# Fitting a nanobody around an aspartate on a DksA-type protein

An aspartate sits on a helix of a bacterial DksA C4-type domain-containing protein, with a phenylalanine beside it and a tryptophan one turn away. A binder that covers this spot has to accommodate a negative charge amid greasy side chains. Here, a 114-residue nanobody was varied against that site, with a script making each round of substitutions on the running best. All structures and binding outcomes were computed by a model, not measured.

Target sequence: MDKALEQKLIERWPNWFNTEGDVRDTAMPRGFEHGDGWFDILWRLCVDLEPLVAEFEQAAGCQFEILQVKEKFGELRIHVNHANDAIRERIGVAKEEAYRTCEVCGQPGQRREGGWIKTLCDEHAGAHGEHQGSPEFEQQ

Starting nanobody: DVQLQESGGGLVQAGGSLRLSCAASGSISDFFNVGWWRQAPGKEREFVARIYFTEIIKLADSVKGRFTISIDSAENTLALQMNRLKPEDTAVYYCFATSTERYWGQGTQVTVSS

Residues are numbered sequentially along each chain, not by an antibody scheme. In the starting model, that aspartate, Asp40, formed hydrogen bonds with the nanobody's Asn33 and Tyr52 and salt bridges with its Arg50 and Arg102. The nanobody's Phe32 and Phe53 lay against target Phe39 and Trp43. Beyond the binding loops, or CDRs, the framework met target Gln107 and Pro108.

## Lys58 to Met

Changing Lys58 to Met in CDR2 was predicted to improve binding. The lysine had formed salt bridges with target Asp2 and Asp36. Methionine gave these up but stayed against Asp2 and reached target Leu5, while the nanobody's Arg50 lost its bridge to Asp40. Nonpolar packing may have been worth more here than the charge pairs. This design became the running best.

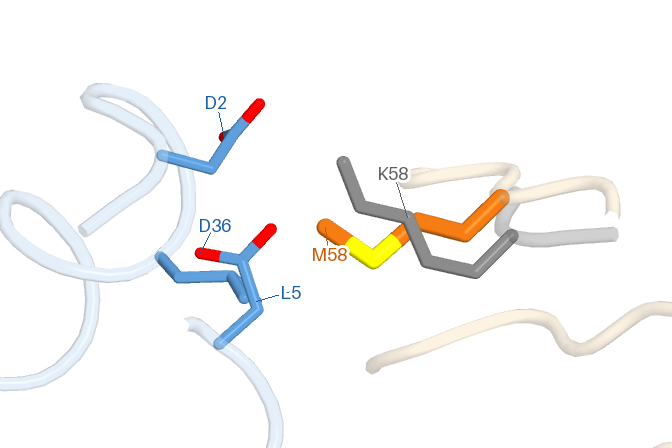
Lys58 to Met, with the old side chain in gray, the new one in orange, and target Asp2, Leu5 and Asp36 in blue. Only one of the repeated predictions is pictured each time, with dashes for its possible hydrogen bonds; the text counts only contacts that most of the models share.

## Arg102 to Lys

Swapping Arg102 to Lys in CDR3 left predicted affinity essentially unchanged. In the running best, the arginine no longer held a steady contact with the target, and lysine found none either. The substitution was not kept.

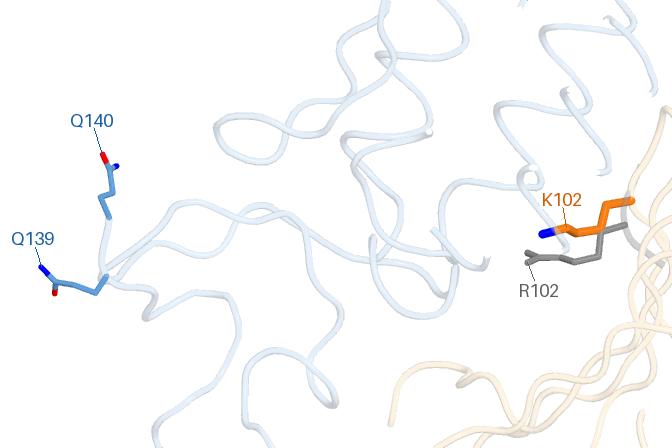
Arg102 to Lys, with target Gln139 and Gln140.

## Phe53 to Val and Glu55 to Asp

With Phe53 to Val and Glu55 to Asp, both in CDR2, the nanobody was predicted to bind far worse. The ring had rested against target Lys8, Phe39 and Trp43, and the glutamate had paired with that same lysine. Shorter side chains might not reach those partners, but the design could not be placed reliably on the target. Both substitutions were dropped.

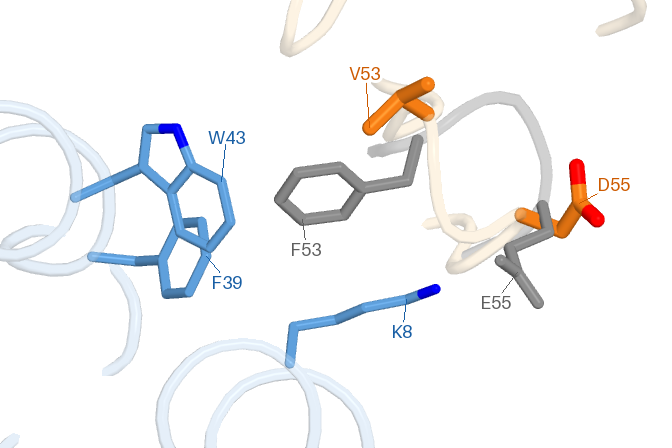
Phe53 to Val and Glu55 to Asp, laid onto the earlier design's pose, with target Lys8, Phe39 and Trp43.

## Thr98 to Ser and Thr100 to Arg

Thr98 to Ser and Thr100 to Arg, in CDR3, together gave higher predicted affinity. Position 98 stayed peripheral, grazing target Asp40 before and Arg44 afterward. Thr100 had only brushed target Arg44, whereas the arginine reached target Val47 and formed a salt bridge with Asp48. The nanobody's Arg102 also settled against target Arg44, despite their like charges, and paired with Glu97. A more engaged CDR3 plausibly explained the gain, and both substitutions were carried forward.

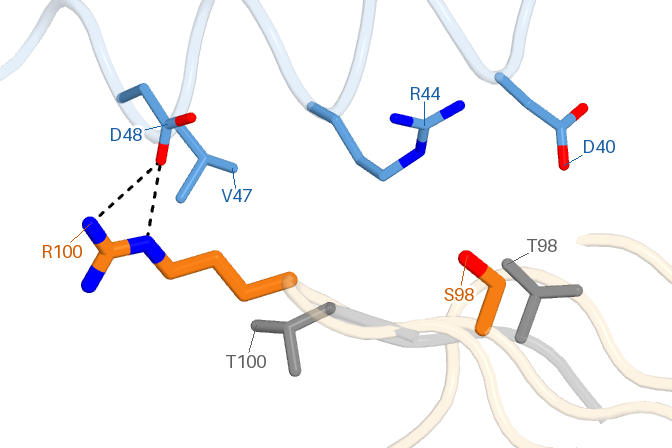
Thr98 to Ser and Thr100 to Arg, with target Asp40, Arg44, Val47 and Asp48.

## Asn33 to Val, Ser99 to Glu and Arg102 to Lys

Combining Asn33 to Val in CDR1 with Ser99 to Glu and Arg102 to Lys in CDR3 was expected to make a much stronger binder. Valine surrendered the asparagine's hydrogen bond to target Asp40. Glutamate skimmed target Trp43, Arg44 and Val47, where serine had skimmed only Arg44. Lysine preserved the arginine's contacts with target Arg44 and Glu97.

These contacts did not explain so large a gain, and no single substitution could be credited. All three entered the running best.

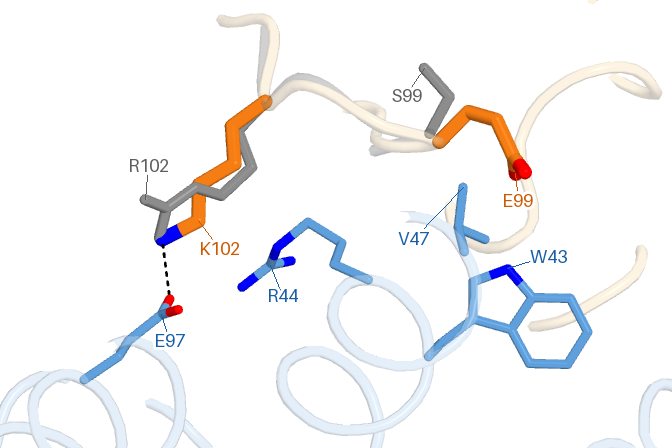
Ser99 to Glu and Arg102 to Lys, with target Trp43, Arg44, Val47 and Glu97.

## Glu55 to Asp, Ser98 to Thr and Arg100 to Ser

Glu55 to Asp in CDR2, with Ser98 to Thr and Arg100 to Ser in CDR3, was predicted to impair binding severely. Glu55 and Arg100 had formed salt bridges with target Lys8 and Asp48, respectively, while Ser98 lay at the edge of target Arg44. Shortening the charged residues may have broken both bridges, though no trustworthy pose emerged to show it. The running best stood.

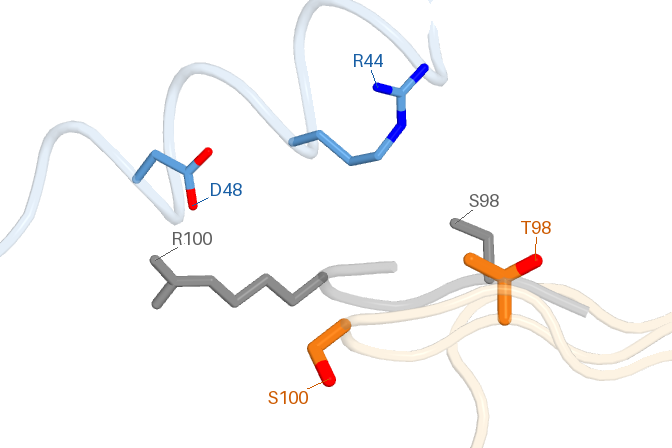
Ser98 to Thr and Arg100 to Ser, with target Arg44 and Asp48.

## Phe32 to Ser and Arg100 to Thr

After Phe32 to Ser in CDR1 and Arg100 to Thr in CDR3, predicted affinity was far lower. Phe32 had spread across target Phe39, Asp40, Trp43 and Arg44, a surface that a small polar serine could hardly cover. Threonine also lacked the charge that had paired with target Asp48. Either loss could have mattered, and the design, which had no dependable pose, was set aside.

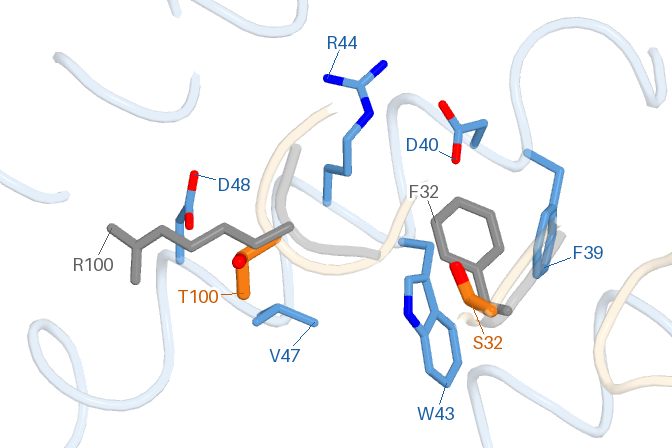
Phe32 to Ser and Arg100 to Thr, with target Phe39, Asp40, Trp43, Arg44, Val47 and Asp48.

## Phe53 to Asp and Phe96 to Asn

A design carrying Phe53 to Asp in CDR2 and Phe96 to Asn in CDR3 was expected to be a much weaker binder. Its placement was uncertain, but a charged aspartate seemed a poor replacement for a ring against target Phe39 and Trp43. Phe96 had scarcely met target Asp40, although it might have supported the nanobody's own loops. Neither change was retained.

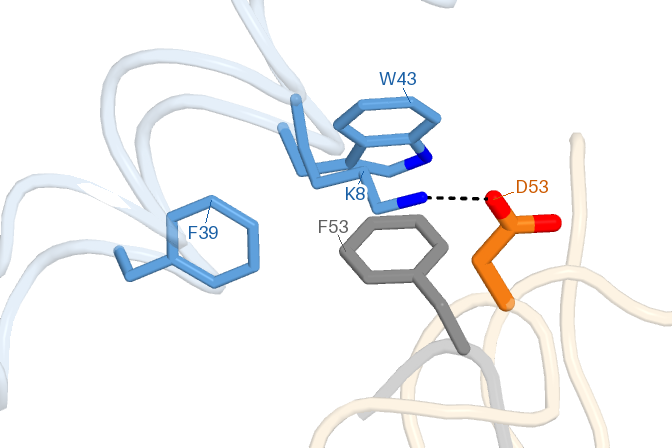
Phe53 to Asp, with target Lys8, Phe39 and Trp43.

## Arg100 to Lys

Arg100 to Lys in CDR3 made little difference to predicted affinity. The salt bridge with target Asp48 gave way to packing against target Val47. That suggested the bridge itself was dispensable when the side chain remained long and positive. Arginine stayed in the running best.

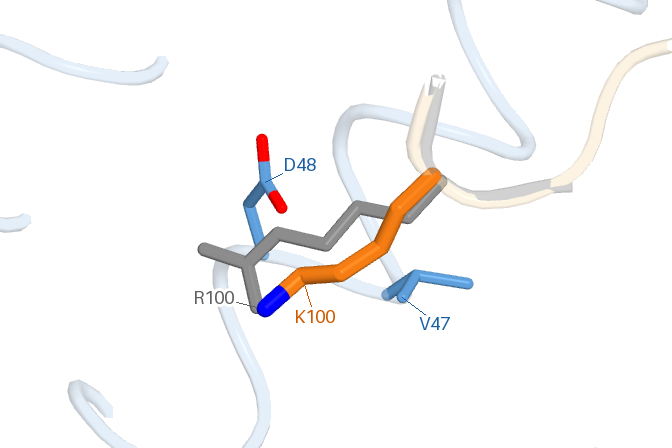
Arg100 to Lys, with target Val47 and Asp48.

## Val33 to Arg and Met58 to Val

Pairing Val33 to Arg in CDR1 with Met58 to Val in CDR2 lowered predicted affinity sharply. Val33 had been in glancing contact with target Asp40, and Met58 by now lay against target Asp2, Leu5 and Asp36. Arginine may have crowded the interface, or valine may have fallen short of the methionine's partners. No reliable complex was available to tell, and both changes were discarded.

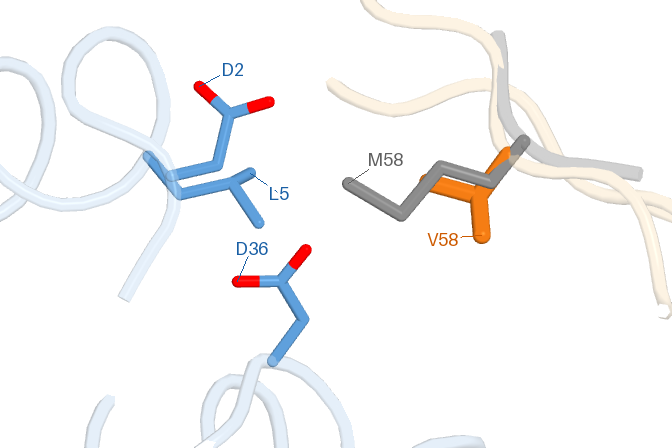
Met58 to Val, with target Asp2, Leu5 and Asp36.

## Tyr52 to Arg and Ile56 to Thr

The CDR2 substitutions Tyr52 to Arg and Ile56 to Thr were predicted to impair binding greatly. Arginine stayed against target Phe39 and replaced the hydrogen bond to Asp40 with a salt bridge, but lost touch with Leu5. Threonine kept none of the isoleucine's packing against target Ala4, Leu5 and Lys8, and the nanobody's Arg50 lost its hydrogen bond to the backbone of target Cys105. A new charge pair apparently could not repay those losses, so the running best was unchanged.

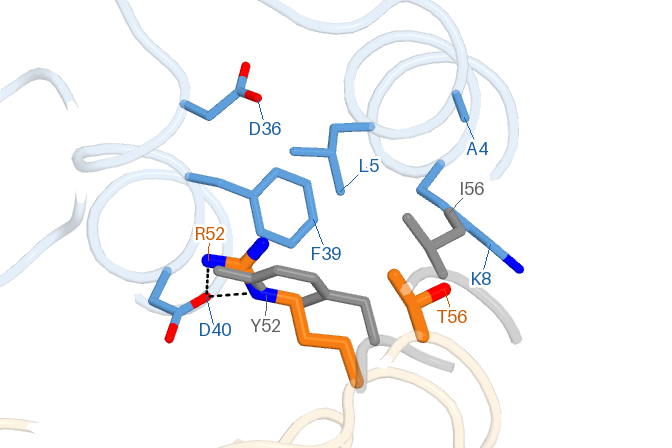
Tyr52 to Arg and Ile56 to Thr, with target Ala4, Leu5, Lys8, Asp36, Phe39 and Asp40.

## Tyr52 to Phe

With Tyr52 to Phe alone, the design was predicted to bind far worse. The ring still met target Leu5, Phe39 and Asp40, but without the hydroxyl it could not hydrogen-bond to the aspartate. A covered carboxylate needs polar partners in place of water, and the tyrosine probably supplied a well-placed one. The nanobody's Arg50 regained its salt bridge to Asp40 without making up the difference. Tyrosine was retained.

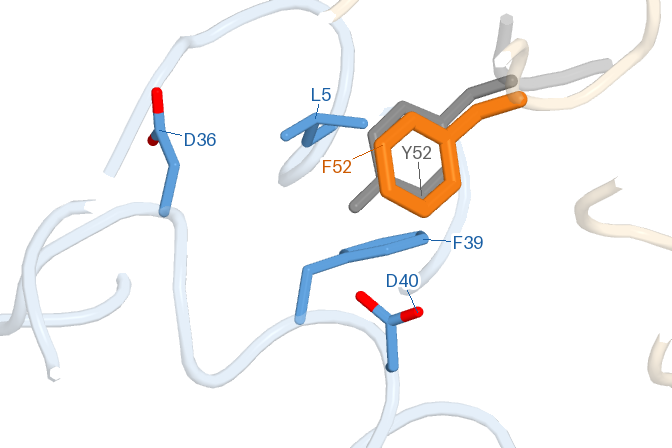
Tyr52 to Phe, with target Leu5, Asp36, Phe39 and Asp40.

## Arg100 to Asp

Reversing a CDR3 charge with Arg100 to Asp gave lower predicted affinity. The salt bridge to target Asp48 disappeared, leaving only a faint contact with target Arg44. Unlike lysine, the short acidic side chain offered no packing against target Val47 in exchange, and Asp48 may have repelled it. It was not carried forward.

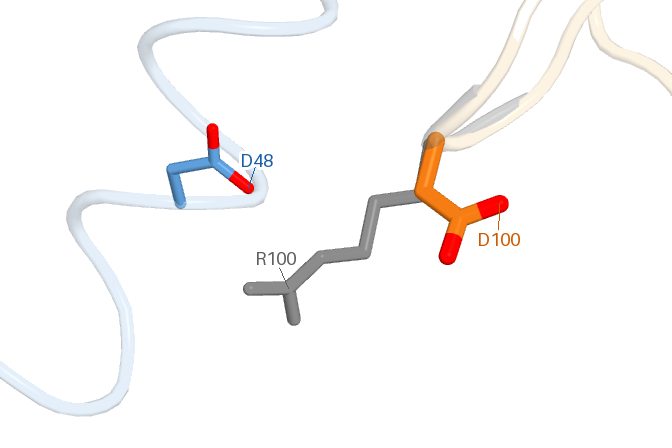
Arg100 to Asp, with target Asp48.

## Ser98 to Thr

On its own, Ser98 to Thr in CDR3 was expected to yield a far weaker binder. Threonine pressed against target Arg44, which serine had only grazed. Elsewhere the nanobody gained packing against target Pro108 and Val47, while its Met58 lost contact with target Asp2. The contacts gave no clear reason for such a drop, though the extra methyl group might have disturbed the loop's fit. Serine stayed.

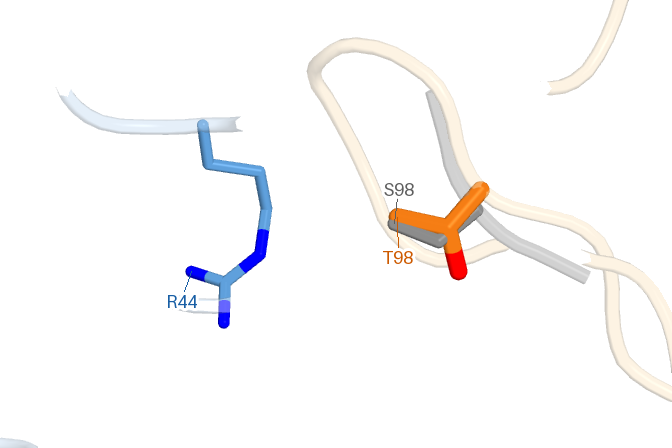
Ser98 to Thr, with target Arg44.

## Phe32 to Glu, Tyr52 to Arg and Ile56 to Leu

Phe32 to Glu in CDR1, plus Tyr52 to Arg and Ile56 to Leu in CDR2, left predicted affinity much lower. Both rings had covered target Phe39 and Asp40, and the isoleucine had lain along target Ala4, Leu5 and Lys8. Losing the rings and bringing an acid toward Asp40 were likely liabilities, but the model could not settle on a pose. The design was dropped.

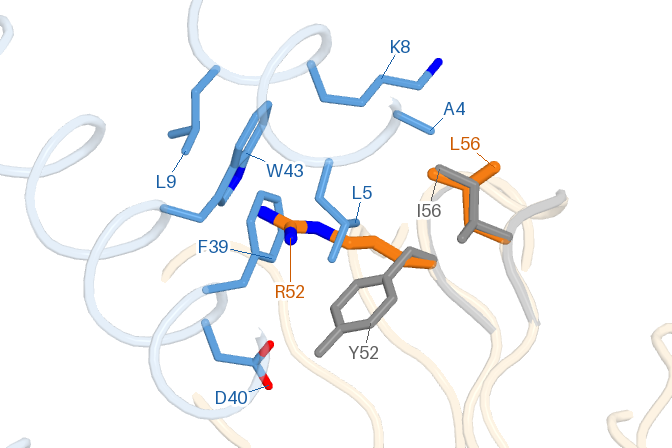
Tyr52 to Arg and Ile56 to Leu, laid onto the earlier design's pose, with target Ala4, Leu5, Lys8, Leu9, Phe39, Asp40 and Trp43.

## Phe32 to Arg, Arg50 to Ser and Ser98 to Thr

A design spanning the CDRs with Phe32 to Arg, Arg50 to Ser and Ser98 to Thr was predicted to bind much worse. It put a positive charge where a ring had touched target Trp43 and Arg44, and removed the side chain that had reached the backbone of target Cys105. No convincing pose was found, and because Ser98 to Thr had been costly alone, the share of the other changes was unclear. None was kept.

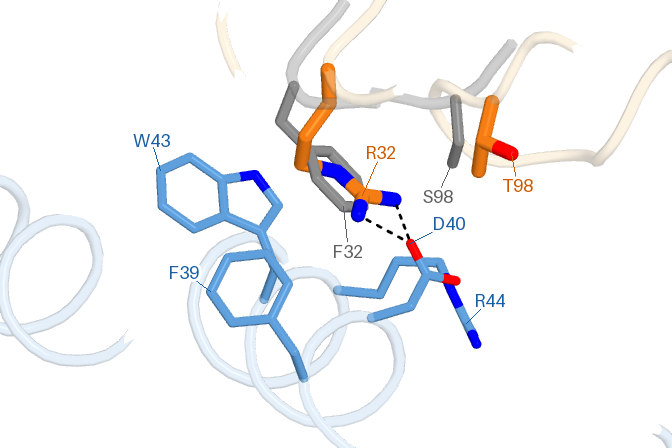
Phe32 to Arg and Ser98 to Thr, with target Phe39, Asp40, Trp43 and Arg44.

## Val33 to Leu, Arg50 to Ser and Phe96 to Ile

Together, Val33 to Leu, Arg50 to Ser and Phe96 to Ile, one in each CDR, were predicted to impair binding heavily. Val33 and Phe96 had only brushed target Asp40, whereas Arg50 had hydrogen-bonded to the backbone of target Cys105. Losing that bond or repacking the loops could have been responsible, but the bound arrangement was too uncertain to say. The running best remained in place.

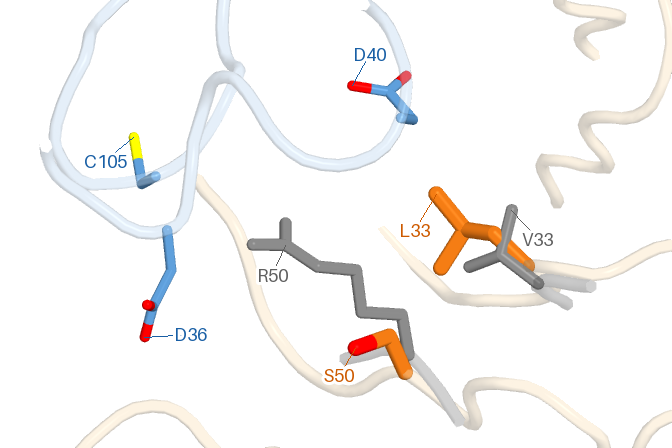
Val33 to Leu and Arg50 to Ser, with target Asp36, Asp40 and Cys105.

## What this target wants from a binder

The best design overall carried Asn33 to Val, Lys58 to Met, Thr98 to Ser, Ser99 to Glu, Thr100 to Arg and Arg102 to Lys. Its interface was modelled with confidence, and its predicted affinity was far higher than that of the start.

Final nanobody: DVQLQESGGGLVQAGGSLRLSCAASGSISDFFVVGWWRQAPGKEREFVARIYFTEIIMLADSVKGRFTISIDSAENTLALQMNRLKPEDTAVYYCFASEREKYWGQGTQVTVSS

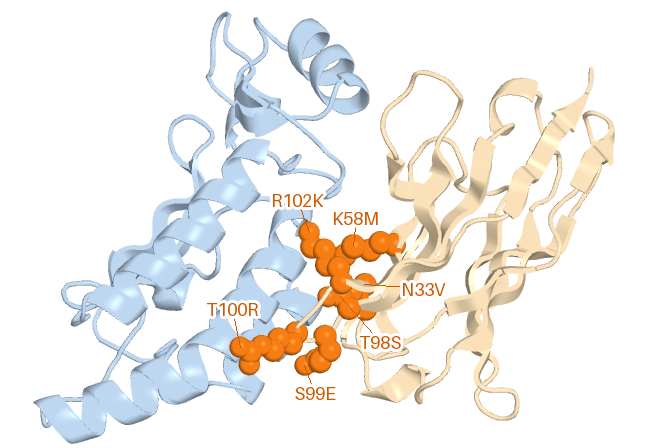
The final complex, with the target in pale blue, the nanobody in pale orange and side chains that differ from the start as orange spheres.

The predictions favored an aromatic core of nanobody Phe32, Tyr52 and Phe53 over target Phe39, Asp40 and Trp43. The evidence was clearest for Tyr52 and its hydroxyl, since the phenylalanines were only changed alongside other residues. The same caution applied to the nanobody's Arg50, Glu55 and Ile56, which met target Cys105, Lys8 and the helix around Leu5, respectively.

Around that core, the predictions favored nonpolar methionine over lysine at nanobody position 58, a small serine at 98, and a long positive side chain at 100, near target Val47 and Asp48. The nanobody's Val33, Glu99 and Lys102 were favored as a group. The predictions argued against removing the hydroxyl at 52, adding a methyl branch at 98 or placing an acid at 100, and against combinations that traded the core rings for small or charged side chains.